The binder covers the end of a helix, the loop after it and a neighbouring run of strands on a HicA family toxin, part of a type II toxin-antitoxin system from Actinomycetes. This surface mixes charged side chains with nonpolar patches and exposed backbone.

Target: MPVLVMAPLTSATMGEQWPSLRGRRMRAILERLCGDPVRREGSHCTFRSPKTGELFTFAYHDNREIRGHMVRRILVVDVGLKTEEARREAR

Starting antibody Fv: VH: QVQLVQSGAEVKKPGASVKLSCKASGYTFTRYDIHWVRQAPGQSLEWLGWIFPYLNVAQYSQKFQDRVTITRDTSARTSYMELSSLRSGDTAVYFCARGLRRNYGDPFGYWGKGTLVTVSS VL: DIQMTQSPDSLAVSLGERATINCKSSQSLLYSPLNLNVFAWYQQKPGQPPKVLIYWGSSRLSGVPDRFSASGSGTDFTLTISSLQAADVAVYYCHQPLKLPFTFGQGTKVEIK

Predicted structure:
Amino acid sequence: MPVLVMAPLTSATMGEQWPSLRGRRMRAILERLCGDPVRREGSHCTFRSPKTGELFTFAYHDNREIRGHMVRRILVVDVGLKTEEARREAR
Amino acid sequence: QVQLVQSGAEVKKPGASVKLSCKASGYTFTRYDIHWVRQAPGQSLEWLGWIFPYLNVAQYSQKFQDRVTITRDTSARTSYMELSSLRSGDTAVYFCARGLRRNYGDPFGYWGKGTLVTVSS
Amino acid sequence: DIQMTQSPDSLAVSLGERATINCKSSQSLLYSPLNLNVFAWYQQKPGQPPKVLIYWGSSRLSGVPDRFSASGSGTDFTLTISSLQAADVAVYYCHQPLKLPFTFGQGTKVEIK
Repeated sequence: MPVLVMAPLTSATMGEQWPSLRGRRMRAILERLCGDPVRREGSHCTFRSPKTGELFTFAYHDNREIRGHMVRRILVVDVGLKTEEARREAR
Repeated sequence: QVQLVQSGAEVKKPGASVKLSCKASGYTFTRYDIHWVRQAPGQSLEWLGWIFPYLNVAQYSQKFQDRVTITRDTSARTSYMELSSLRSGDTAVYFCARGLRRNYGDPFGYWGKGTLVTVSS
Repeated sequence: DIQMTQSPDSLAVSLGERATINCKSSQSLLYSPLNLNVFAWYQQKPGQPPKVLIYWGSSRLSGVPDRFSASGSGTDFTLTISSLQAADVAVYYCHQPLKLPFTFGQGTKVEIK
């Protein structure tokens, strides 16, 4: 048995990898999708999703990166976008 | 100066539909939700639903979900609320309202003057 | 649905006296991520649309007189008018924009005794 190439965990193996985004960019996406934050407390921004009607909060700094798994979680779970919609918004 | 200008009073018979308009000015229309709220004579306020114009996404109170449709025309900066299968209990003043800030379901900071809909035989 | 129940239904208060309106929600209005109550008070005068006075439990809207204040948490909330004026004769509504459908209390009519 040849050494199974332990393919690095890639987009094709684990599904498409999500980009990391700077906090500024993530906020801009959320403001487009949800409008202005309902409330801002320090680094915490609270939005209401028009798709779910629910409030959600995330912490960010403009220049700090938000990791790809969190980008996916925010867009798919909190905003309620379908996965493909969320990928398009994150590009 | 945010303004919400609503269409005029309507008199309808039971079983008919009514479509009300709410024309917005003084702000970026697509950045703020529009709510529709009614008040029957001498009664409290009752939320019907909302729309976020950018995404054209509406949510409705379950009580009205089968009969209410909220829409918008972004070029006219106008939201519409249509209520079908009218009954005498639908007699009320119908308000449109905008959230206090650039988005959503915060308190309703800006209100139209309301449109009276009377449903009678 | 979150029910909002106000008390009393009507209240007569002498000019300059304190008016107190209570509101109870059927579920907690605390938004845990911010530790804040998602809750508002509206004033409505005859023939007018409602006007927001206080939101997020205790934030007074700019231009609302400081004789209006709110307190409470969880399920029990209070609007206080510290010194009633003639301009304060109105119906007052509590409101929750936490969960759909957004709901209002039945109203409290405030009159001059």

Binder residues are labelled heavy or light and numbered sequentially along each chain; unlabelled residues are the target's. All structures and binding effects are computed from a model's view of the interface, not measured. Each design is compared with its parent, the best design up to that point.

In this model, light Tyr31Arg/Leu34Thr appears to leave the binder far worse at binding. In the parent, light Tyr31 lies against Thr46 and Leu55 and hydrogen-bonds to Thr57 and its backbone, while light Leu34 touches Arg39 and Thr46. The variant cannot be placed reliably, so its contacts are unknown.

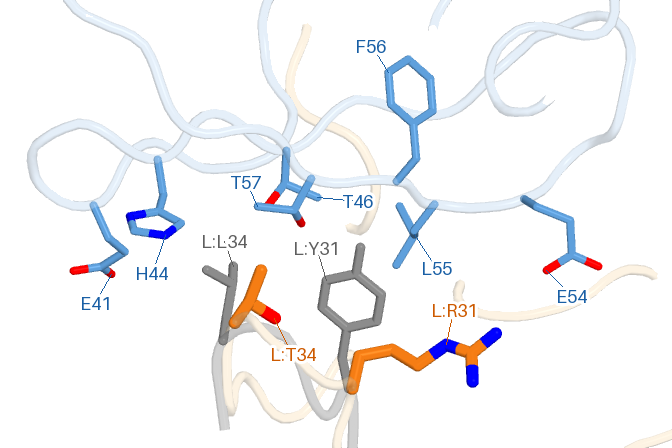
Light Tyr31Arg/Leu34Thr laid onto the parent's pose near Thr46, Leu55 and Thr57, with old side chains gray, new ones orange and target residues blue. Throughout, dashed lines are the polar contacts of just the one model drawn; the description keeps to bonds found in a majority of the models.

The heavy Tyr104Ile/light Tyr31Asp variant roughly keeps the parent's predicted strength. Light Asp31 loses the Thr57 bonds and only grazes Leu55. However, the pose shifts: heavy Ile104 adds Val38, Thr46, Phe47 and Leu55 to the tyrosine's Arg48 contact, and heavy Tyr54 reaches Glu89. Gains may offset losses, and the parent stays.

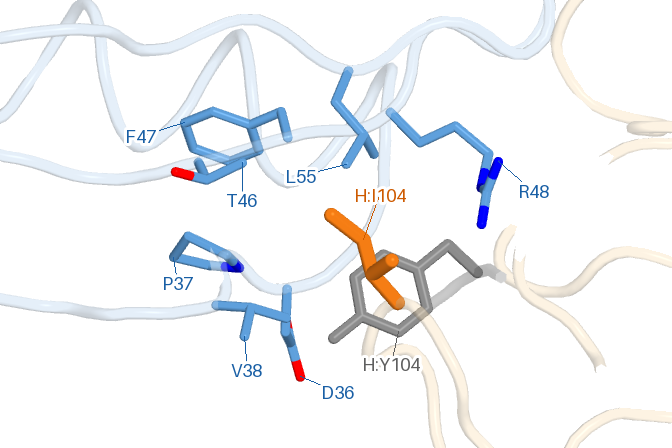
Heavy Tyr104Ile with Val38, Thr46, Phe47, Arg48 and Leu55.

The light Tyr31Asn/Leu34Phe change seems to hurt modelled binding badly. It replaces both residues that cover Thr46, and no dependable pose emerges to show which mutation matters.

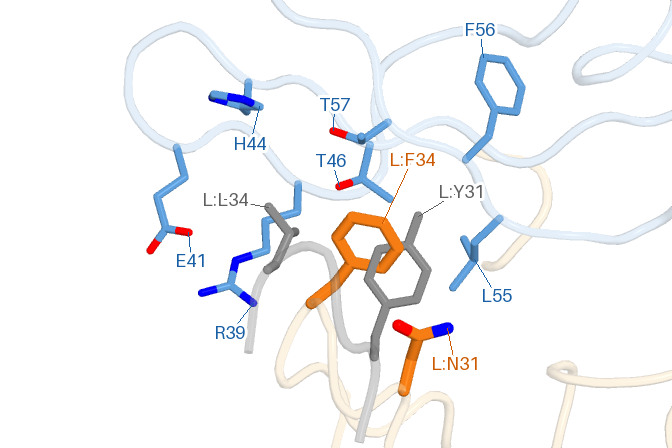
Light Tyr31Asn/Leu34Phe with Arg39, Thr46, Leu55 and Thr57.

Following heavy Phe108Leu/light Phe102Trp, the complex is predicted to be more stable. Heavy position 108 makes no lasting target contact either way, and light Trp102 only brushes Arg48, where phenylalanine packed. Heavy Trp50 gains Gly53, but the contacts explain little of the improvement. This design becomes the parent.

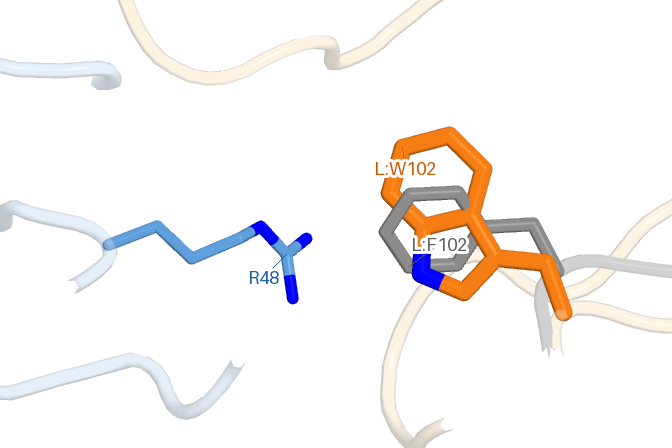
Light Phe102Trp beside Arg48.

Heavy Arg102Lys/Asn103Arg with light Tyr31Phe appears to leave the modelled binder worse at binding. Heavy Lys102 loses arginine's salt bridge and backbone bond to Asp36, although heavy Arg103 gains a bond to the Pro37 backbone. Light Phe31 still covers Thr46 and Leu55 but has no hydroxyl to offer Thr57. The net loss of polar contacts is a plausible cause.

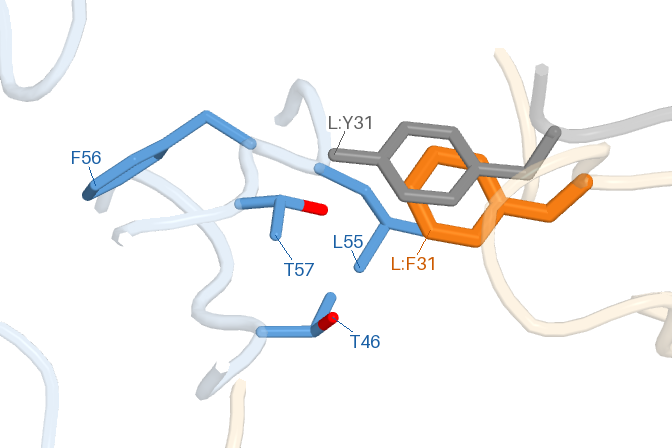
Light Tyr31Phe with Thr46, Leu55, Phe56 and Thr57.

The light Tyr31Phe/Leu100Ile variant loses predicted strength against the parent. The Thr57 bonds vanish again, and light Ile100 trades leucine's packing on Gly53 for a faint touch on Thr52. The repeat suggests that the tyrosine hydroxyl matters in this pose, though neither design isolates it.

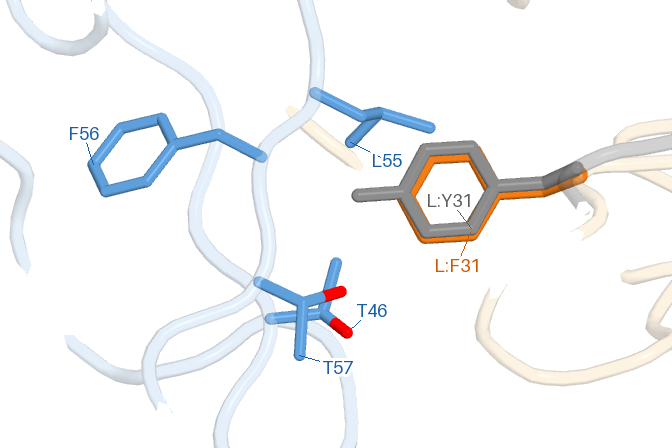
Light Tyr31Phe against Thr46, Leu55 and Thr57.

Heavy Gly99Arg seems to do severe harm to this parent's computed binding. The glycine, at the base of CDR-H3, has no stable target contact, and the variant yields no trustworthy pose. The contacts therefore offer no explanation.

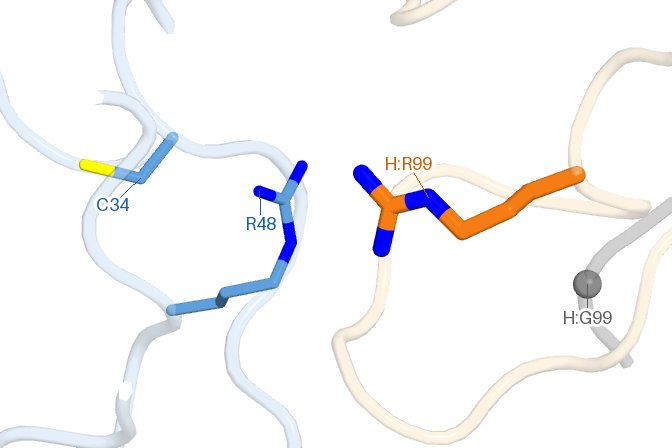
Heavy Gly99Arg with Cys34 and Arg48.

Following heavy Phe52Leu with light Leu34Phe/Leu100Thr, the modelled complex is less stable. Heavy Leu52 keeps the Pro50 contact. Light Phe34 leaves Arg39 and gains His44 and Thr57, while the smaller, polar light Thr100 scarcely reaches Gly53. The salt bridge from light Lys99 to Glu54 also goes, so the cost may be spread over several sites.

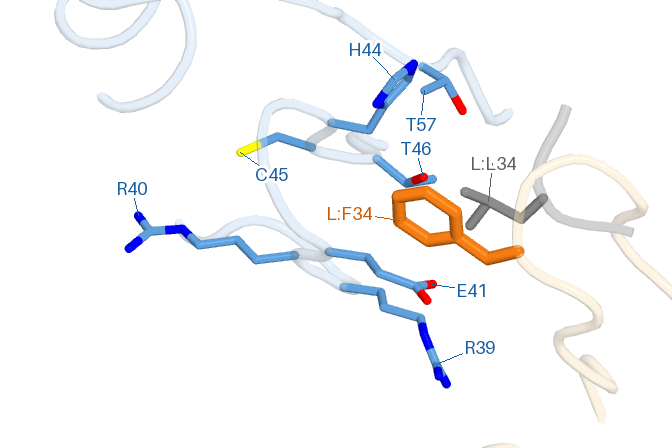
Light Leu34Phe with Arg39, Glu41, His44, Thr46 and Thr57.

In this model, heavy Asp106Ile appears to leave binding no better or worse. The aspartate forms a salt bridge with Arg48, whereas isoleucine makes no persistent contact. That bridge seems dispensable, perhaps because other binder residues also hold Arg48. The parent is retained.

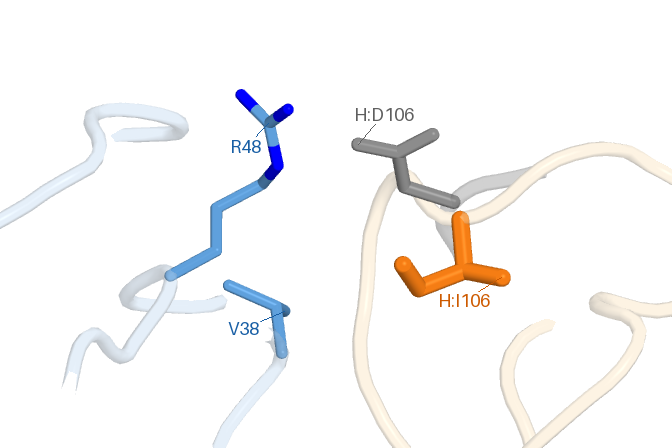
Heavy Asp106Ile near Val38 and Arg48.

The light Leu34Phe/Val38Lys variant falls far below the parent in predicted strength. Light Leu34 rests on Arg39, Glu41 and Thr46 in the parent, and light Val38 grazes Leu55. A charged lysine may sit poorly beside that nonpolar residue, but there is no reliable pose to confirm it.

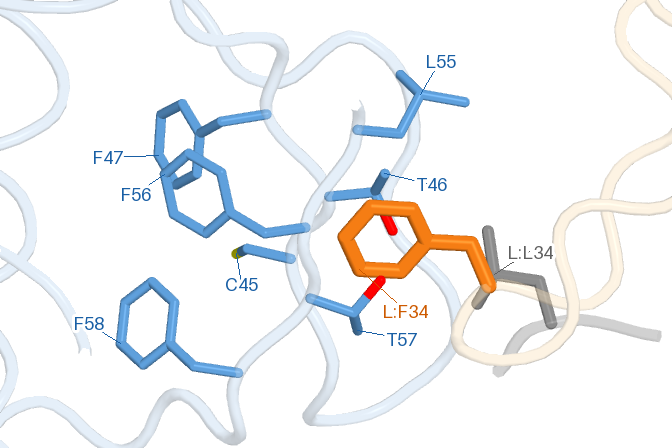
Light Leu34Phe laid onto the parent's pose, with Thr46, Leu55 and Thr57.

The heavy Phe52Gln change seems to do little to computed binding. Glutamine lies against Pro50 as phenylalanine does, so this contact apparently needs no aromatic ring. The mutation is not kept.

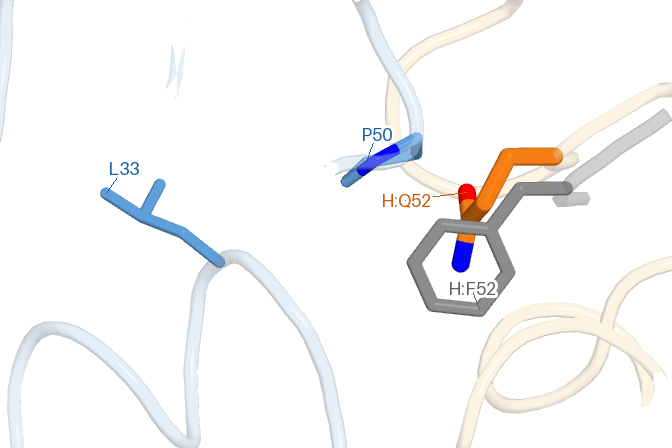
Heavy Phe52Gln beside Leu33 and Pro50.

Following heavy Asp106Gly/light Val38Leu, the complex is predicted to be about equally stable. Heavy Gly106 gives up the Arg48 salt bridge, again without evident cost, and light Leu38 adds only a faint Arg48 contact to valine's touch on Leu55. Light Tyr31 loses its bond to the Thr57 backbone but keeps the other. The parent stands.

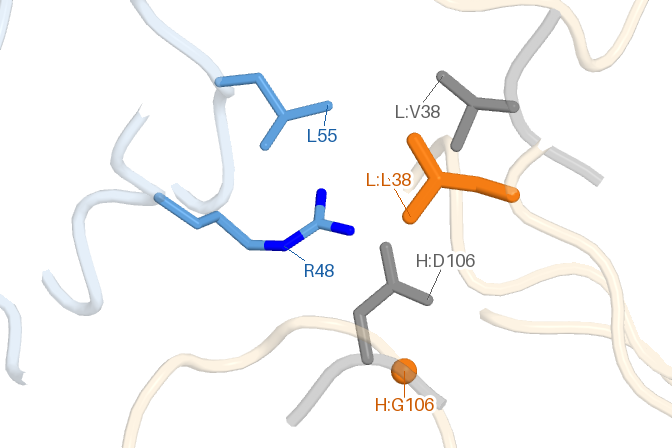
Heavy Asp106Gly/light Val38Leu with Arg48 and Leu55.

Heavy Asp33Ile/Asp106Glu with light Leu100Phe appears to leave the modelled binder better at binding. Heavy position 33 has no settled target contact before or after. Heavy Glu106 drops the Arg48 bridge and skims Val38, while light Phe100 covers Gly53 as leucine does. These contacts do not account for the gain, and all three mutations pass to the new parent.

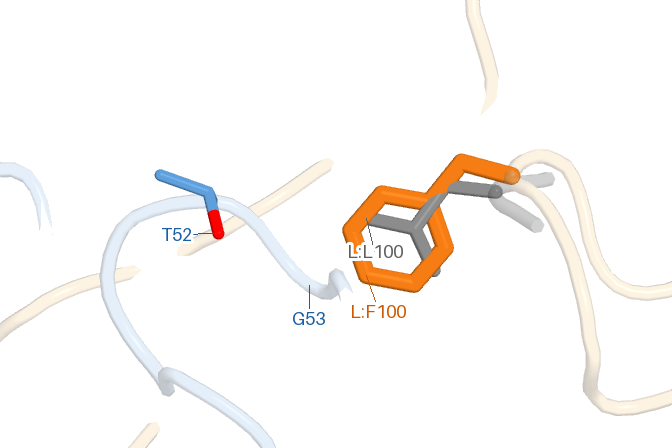
Light Leu100Phe beside Thr52 and Gly53.

The variant with heavy Trp50Gly and light Tyr31Ser/Leu34Met loses much of the parent's predicted strength. Glycine cannot replace the tryptophan's broad cover of Arg48, Pro50 and Gly53. Light Ser31 loses Thr46 and Thr57, and light Met34 moves to Val38, with a backbone bond to Arg39. The pose shifts, and removing two large aromatics probably costs more than the new contacts return.

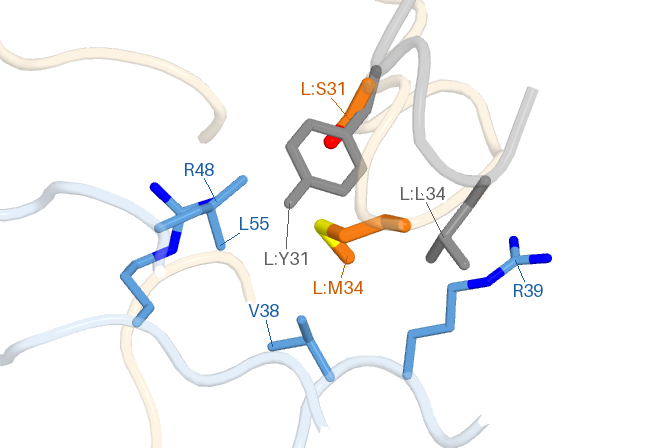
Light Tyr31Ser/Leu34Met with Val38, Arg39, Arg48 and Leu55, the parent laid onto the new pose.

Heavy Gly99Arg, made on the current parent, seems to help predicted binding. Where glycine makes no steady contact, arginine hydrogen-bonds to the backbone of Asp36 and Pro37 and lies against Val38. Heavy Arg31 gains salt bridges to Glu31 and Asp36, and heavy Tyr32 bonds to Asp36. The earlier parent lacked heavy Ile33, heavy Glu106 and light Phe100, so one or more of these presumably lets the arginine fit. It is carried forward.

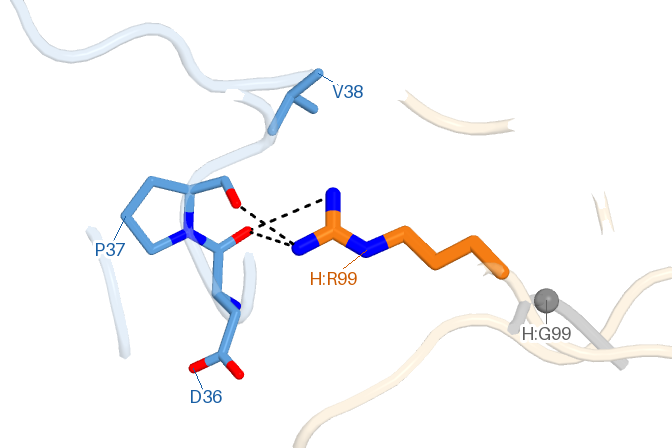
Heavy Gly99Arg with Asp36, Pro37 and Val38.

Following light Leu36Lys/Phe100Leu, the modelled complex is more stable. Light Leu36 hardly reaches Arg39 or Glu41, whereas lysine packs against Arg39 despite their like charges. The restored light Leu100 keeps Gly53, and heavy Asn103 also gains Arg39. Closer packing may outweigh the repulsion, but neither mutation is tested alone. Both are kept.

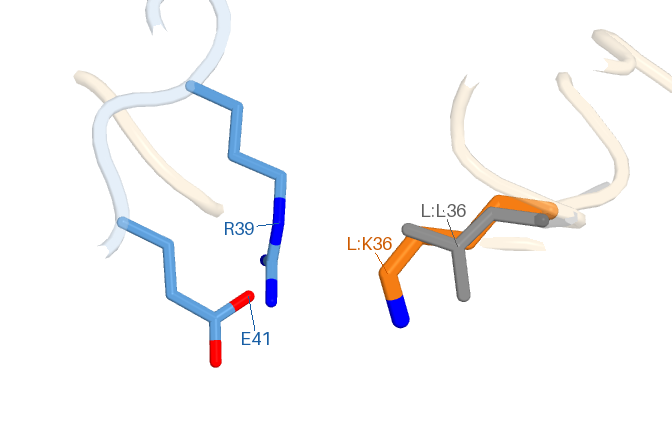
Light Leu36Lys beside Arg39 and Glu41.

This last design is the best overall, predicted to bind far better than the start and with a confidently modelled interface. It carries heavy Asp33Ile/Gly99Arg/Asp106Glu/Phe108Leu and light Leu36Lys/Phe102Trp.

Final sequence: VH: QVQLVQSGAEVKKPGASVKLSCKASGYTFTRYIIHWVRQAPGQSLEWLGWIFPYLNVAQYSQKFQDRVTITRDTSARTSYMELSSLRSGDTAVYFCARRLRRNYGEPLGYWGKGTLVTVSS VL: DIQMTQSPDSLAVSLGERATINCKSSQSLLYSPLNKNVFAWYQQKPGQPPKVLIYWGSSRLSGVPDRFSASGSGTDFTLTISSLQAADVAVYYCHQPLKLPWTFGQGTKVEIK

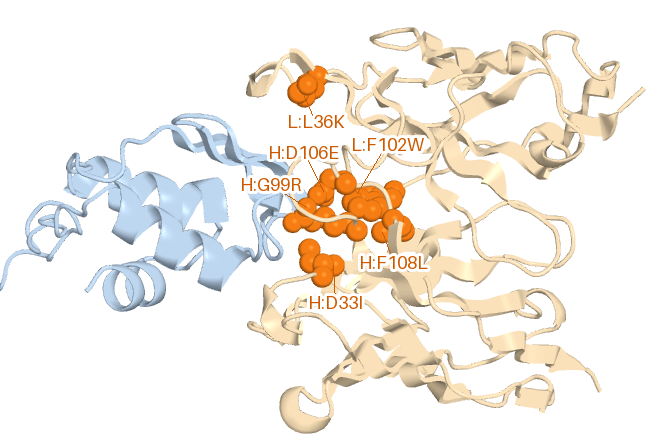
The final complex, target pale blue and binder pale orange, with side chains that differ from the start as orange spheres.

The predictions favor positive charge and hydrogen-bond donors around Asp36, supplied by heavy Arg31, Tyr32, Arg99 and Arg102. Heavy Arg99 depends on its surroundings, so it is best kept with heavy Ile33 and Glu106. On the strands, they favor light Tyr31, with its ring over Thr46 and Leu55 and its hydroxyl at Thr57, and light Leu34 against Arg39 and Thr46. Arg48 is held by heavy Trp50 and the backbone of light Pro97 and Leu98, Glu54 pairs with light Lys99, and Gly53 suits leucine or phenylalanine at light 100.

Heavy 52 and 106 appear tolerant, even though heavy Glu106 bridges to Arg48 in the final model. The changes to avoid, all seen only in combinations, are stripping heavy Trp50, replacing light Leu34, putting lysine at light 38, and using isoleucine or threonine at light 100. Replacing light Tyr31 is also disfavored: it breaks even only alongside heavy Tyr104Ile, in a shifted pose.